# Mutating a minibinder against a DUF3310 domain-containing protein

The target was a DUF3310 domain-containing protein from *Bifidobacterium pseudocatenulatum*.

Target sequence: MSKDNVNHPSHYEAGPFECIELTRLYPFAGGNAIKYVFRHRAKNGVEDLEKALWYLDHATVDELRPMPCASNSKACHLLRVLERADWQVMAPFWKGMWELAQGYDSGLTRAHRAVDRRVRLLENPLTDDELRLLDGWSAKPEAAWRLRAGGFEY

Starting binder: GPTSEQILASATELVSGIKNGKKYSDQAIELHIDGLEMAIETTKDKDIREKSKANLKFLKQQV

Every outcome below came from a computed assessment of the interface in a predicted structure, so neither structures nor outcomes were measured.

## Round 1: E30F

E30F was predicted to impair binding. In the binder's second helix, Glu30 had formed salt bridges with target Arg117 and Arg120, whereas phenylalanine only grazed Arg120. A neutral ring cannot balance those positive charges, which probably explained the loss. The starting design remained the running best.

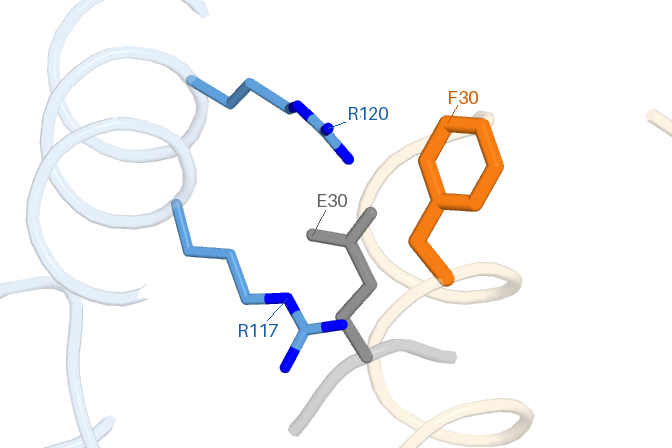
E30F beside target Arg117 and Arg120, with the old side chain in gray, the new one in orange and target residues in blue. Only one of the repeated predictions is pictured each time, with dashes for its possible hydrogen bonds; the text counts only contacts that most of the models share.

## Round 2: H32M

H32M was expected to hurt and was dropped. The binder's second-helix His32 had rested against target Leu133 and Trp137; methionine met Leu134 and Trp137 instead. The pose shifted, and binder Glu30 lost its salt bridge to target Arg117, so the cost may have arisen away from the mutation itself.

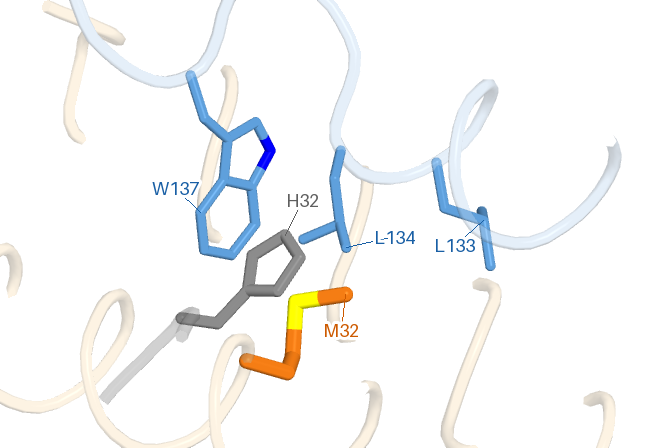
H32M with target Leu133, Leu134 and Trp137.

## Round 3: Q27P

Q27P was predicted to improve binding greatly, and this design became the running best. Binder Gln27 had touched target Arg120 and Leu121 and hydrogen-bonded to the Asn124 backbone. Proline gave up that bond but kept both packing partners and added Arg117.

Position 27 lay in the first turn of the second helix, where proline is usually well tolerated. Its compact, rigid ring may have steadied the helix start while fitting closely against the target.

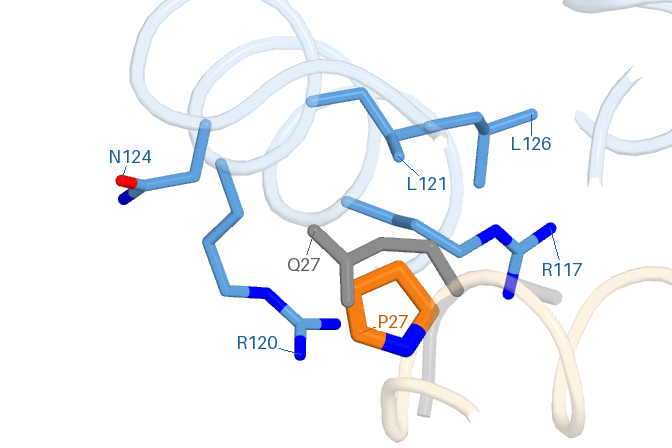
Q27P with target Arg117, Arg120, Leu121, Asn124 and Leu126.

## Round 4: P27Y

P27Y was expected to hurt badly, so proline stayed. Tyrosine retained proline's three partners, reached target Leu126 and hydrogen-bonded to the Arg117 backbone. Elsewhere, however, binder Pro2, Glu30 and Asp34 lost packing against target Trp87, Arg117 and Pro92, respectively. The larger ring seemed to gain local contacts at the expense of the overall fit.

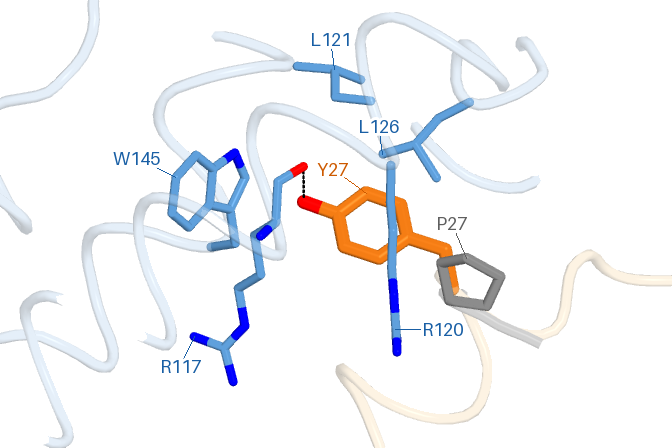
P27Y near target Arg117, Arg120, Leu121 and Leu126, with the old binder laid onto the new pose.

## Round 5: G35P

G35P left predicted binding about the same and was not kept. In the binder's second helix, proline packed against target Trp137, which glycine had only brushed. Binder Asp34 traded its salt bridge with target Arg117 for one with Arg110, and binder Glu41 lost its bridge to target Lys95. Gains and losses may have cancelled.

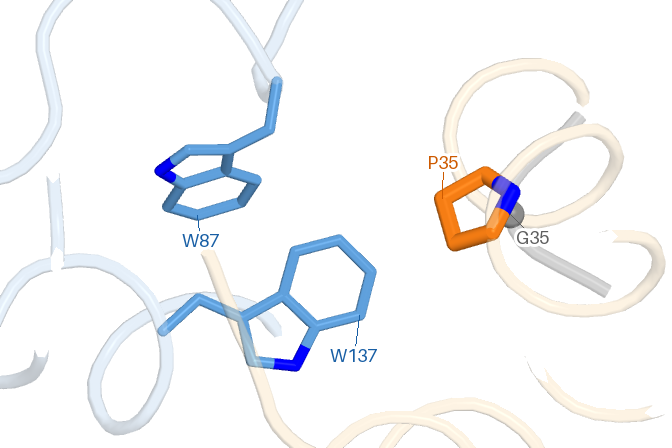
G35P with target Trp87 and Trp137.

## Round 6: L31W+H32L+M38N

Together, L31W+H32L+M38N were predicted to impair binding severely and were discarded. Along the binder's second helix, Trp31 added target Leu121 and Trp137 to leucine's contact with Arg117, and Leu32 also reached Trp137. Binder Asn38 hydrogen-bonded to target Lys95, whereas methionine had lain against Trp87. Crowding at 31 or lost nonpolar contact at 38 could have contributed, but neither was isolated here.

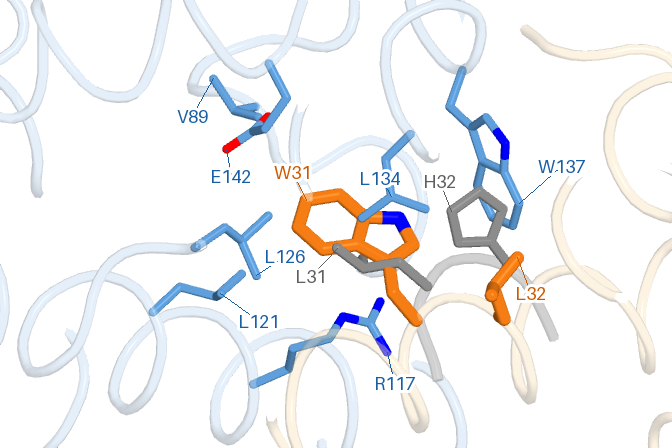
L31W+H32L among target residues including Arg117, Leu121, Leu134 and Trp137.

## Round 7: Q6E+T12S+P27E

Q6E+T12S+P27E was expected to hurt considerably, leaving the running best unchanged. In the binder's first helix, Glu6 hydrogen-bonded to target Trp137 and Ser138 in place of Gly136, while position 12 made no lasting contact before or after. Binder Glu27 lost proline's packing against target Arg117. Removing proline was a plausible cause, as in round 4, though the other mutations could not be excluded.

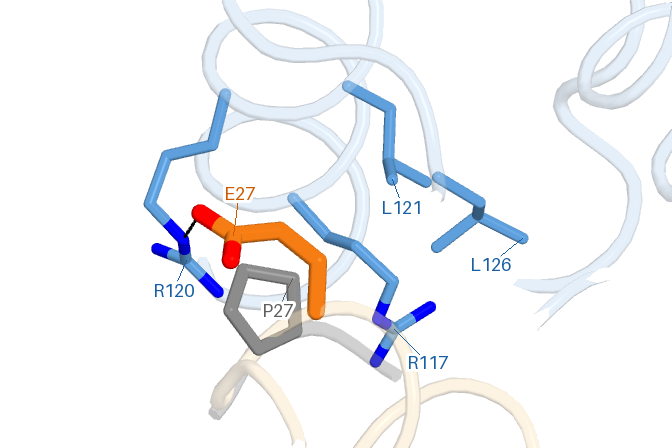
P27E with target Arg117, Arg120, Leu121 and Leu126.

## Round 8: D34N

With D34N, predicted binding was essentially unchanged, and aspartate was retained. The neutral amide in the binder's second helix still touched target Pro92 but lost the salt bridge to Arg117. That bridge appeared dispensable, perhaps because binder Glu30 already paired with the same arginine, or because new contacts, such as binder Leu31 with target Val89, compensated.

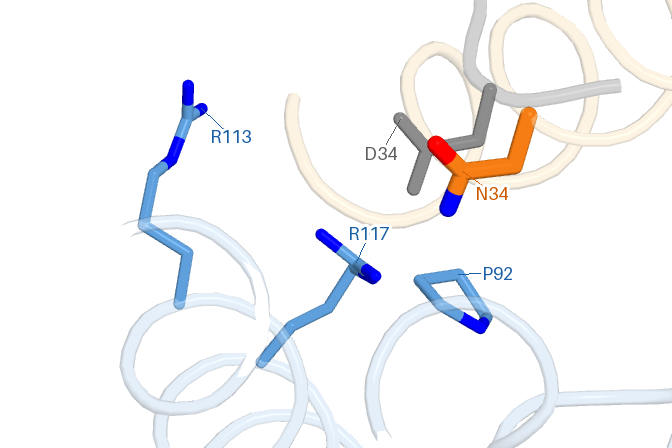
D34N with target Pro92, Arg113 and Arg117.

## Round 9: G1M+S10M+M38V

G1M+S10M+M38V was expected to help, and all three mutations joined Q27P in the running best. At the binder's N-terminus, Met1 lay against target Arg84 and Trp87, where glycine had scarcely reached Trp87. In the first helix, Met10 replaced serine's hydrogen bond to target Trp137 with packing against Leu133 and Leu134. Binder Val38 preserved the contact with target Trp87.

Binder Leu31 also gained target Val89 and Leu134, and binder His32 hydrogen-bonded to the target's Leu133 backbone. Better coverage of nonpolar surface was a likely explanation, though no single mutation could be credited.

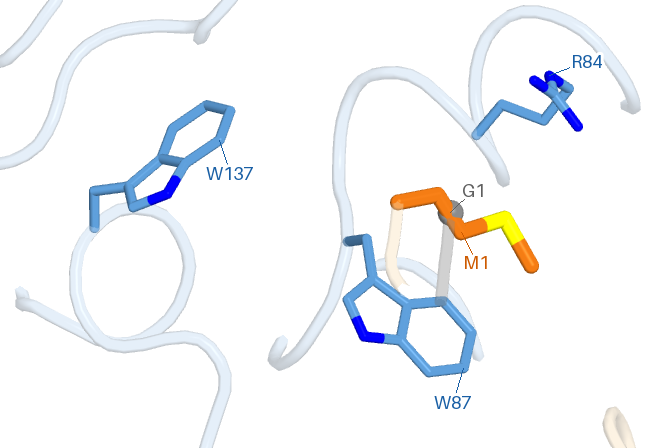
G1M with target Arg84, Trp87 and Trp137.

## Round 10: P27N+E30M+V38H

The combination P27N+E30M+V38H was predicted to impair binding sharply and was set aside. Binder Asn27 hydrogen-bonded to the target backbone at Arg120 and Asn124 but lost proline's contact with Arg117. On the same helix, Met30 forfeited both arginine salt bridges, and His38 lost valine's contact with target Trp87. The new hydrogen bonds apparently could not offset these losses.

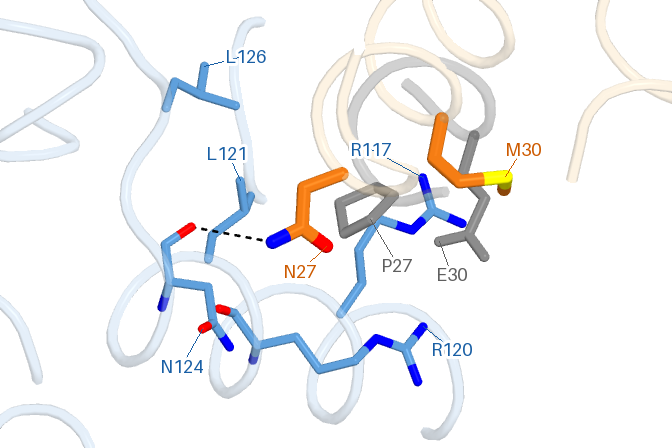
P27N+E30M with target Arg117, Arg120, Leu121, Asn124 and Leu126.

## Round 11: A28Y

A28Y was expected to hurt greatly, so alanine stayed. Early in the binder's second helix, Ala28 had touched only target Glu130; tyrosine also reached Leu126, Leu133 and Leu134. Meanwhile, binder Leu31 lost target Leu134, and binder His32 lost its packing and hydrogen bond with target Leu133. The ring probably displaced its own neighbours, suggesting that this position suited a small residue.

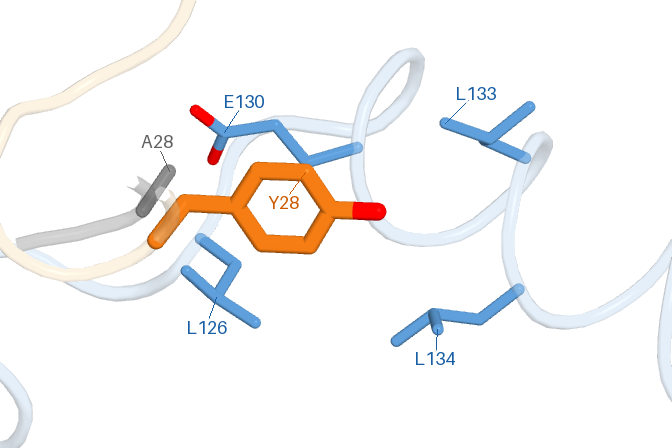
A28Y with target Leu126, Glu130, Leu133 and Leu134.

## Round 12: M1Y+Y24G+L31Y

M1Y+Y24G+L31Y was predicted to impair binding substantially and was not carried forward. Binder Tyr1 touched target Glu83 and Arg84, leaving Trp87. In the loop between the binder's helices, Gly24 lost tyrosine's packing against target Leu133. Binder Tyr31 gained packing with target Gln88 and Pro92 but lost Val89. Each mutation removed a nonpolar contact, so any of them might have contributed.

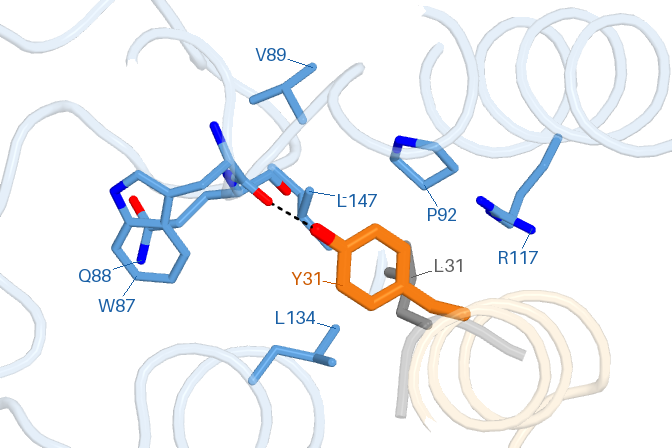
L31Y among target residues including Gln88, Val89, Pro92, Arg117 and Leu134.

## Round 13: E13N+E30D+E41Y

As a group, E13N+E30D+E41Y were expected to hurt badly, and the glutamates were kept. The binder's first-helix Glu13 and second-helix Glu41 had formed salt bridges with target Arg132 and Lys95, respectively, and both bridges disappeared. The shorter binder Asp30 paired with target Arg113 and Arg120 rather than Arg117 and Arg120. Poorer charge pairing was a reasonable explanation, though each position's share was unknown.

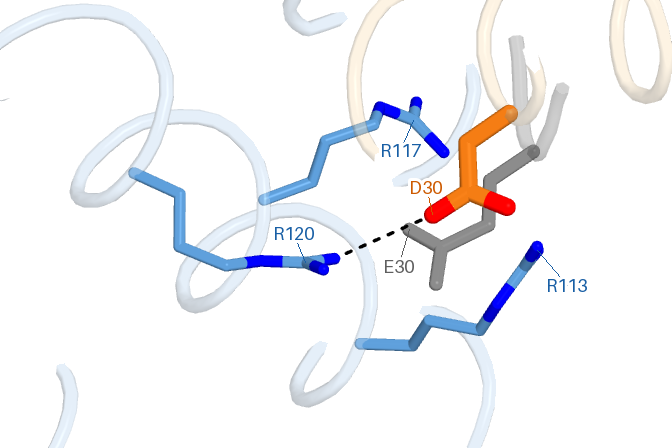
E30D with target Arg113, Arg117 and Arg120.

## Round 14: L31F

L31F was predicted to impair binding severely, so leucine remained. Binder Phe31 gained target Leu121 and Leu126 but lost Val89 and a backbone hydrogen bond to Gln88. Binder His32 also lost its hydrogen bond to target Leu133. Leucine's branched shape seemed to fit better than a broad ring, consistent with the combinations containing tryptophan or tyrosine here.

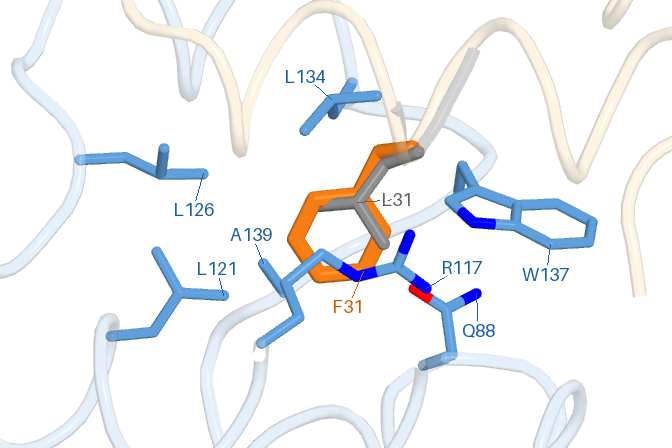
L31F among target residues including Gln88, Arg117, Leu121, Leu126 and Leu134.

## Round 15: P2V+S25D+G35L

P2V+S25D+G35L was expected to hurt greatly and was rejected. The variant could not be placed reliably on the target, so no new contacts could explain the result. Previously, binder Pro2 had touched target Trp87, the binder's loop Ser25 had hydrogen-bonded to target Glu130, and binder Gly35 had skimmed target Trp87 and Gln88. Charge repulsion at 25 and crowding at 35 remained conjectures.

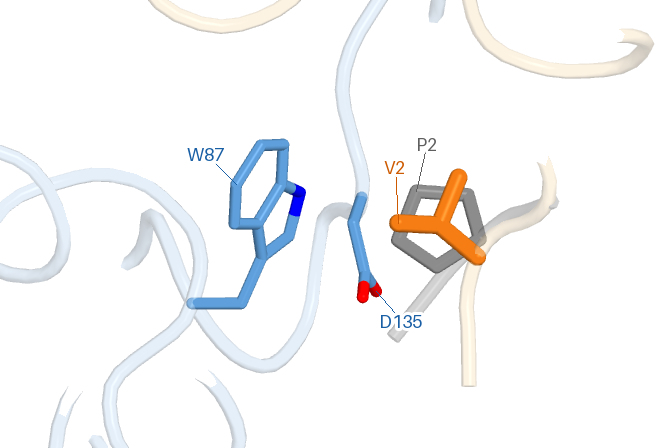
P2V near target Trp87 and Asp135, with the variant laid onto the earlier design's pose.

## Round 16: K22R+E30A+E37K

K22R+E30A+E37K was predicted to impair binding heavily, and the running best stood. In the binder's loop, Arg22 gained a salt bridge with target Asp129 but, like lysine, sat near the positive Arg132. In the binder's second helix, Ala30 lost the bridges to target Arg117 and Arg120, and Lys37 lost glutamate's bridge to target Arg110. Stripping acids from opposite this basic surface probably outweighed the new pairing.

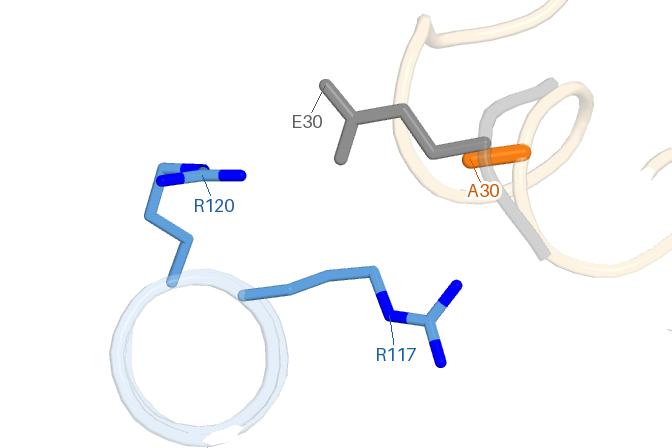
E30A with target Arg117 and Arg120.

## The overall best design

The best design carried G1M+S10M+Q27P+M38V. It was predicted to bind far better than the starting binder, with a confidently modelled interface.

Final binder: MPTSEQILAMATELVSGIKNGKKYSDPAIELHIDGLEVAIETTKDKDIREKSKANLKFLKQQV

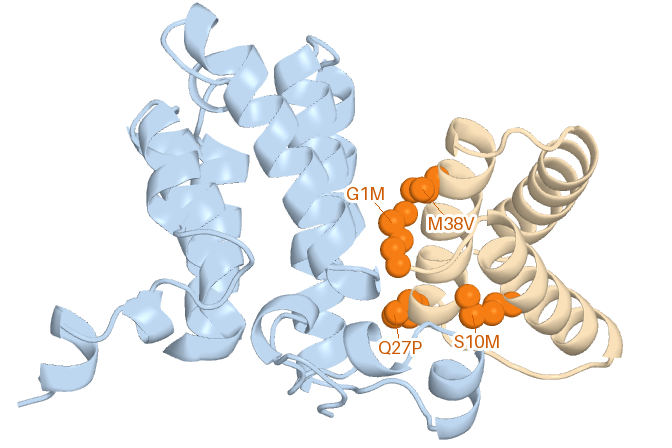
The whole final complex, with the target in pale blue, the binder in pale orange and side chains that differ from the start as orange spheres.

## What this target wants from a binder

The predictions favored a second helix with compact side chains at its start: proline at binder position 27 against target Arg117 and Leu121, alanine at 28, and leucine at 31 against target Val89 and Leu134. Histidine at 32 was preferred to methionine.

They also favored acids facing the target's basic residues, most clearly binder Glu30 opposite Arg117 and Arg120. Support for binder Glu13, Glu37 and Glu41 came only from combined mutations, while the charge at 34 appeared optional. Nonpolar cover for target Trp87 (binder Met1 and Val38) and Leu133 (binder Met10 and Tyr24) likewise had support only from combinations.

The predictions argued against removing the acid at binder position 30, replacing Pro27, or placing aromatic rings at 27, 28 or 31. Those rings made new contacts of their own, but repeatedly cost contacts elsewhere in the interface.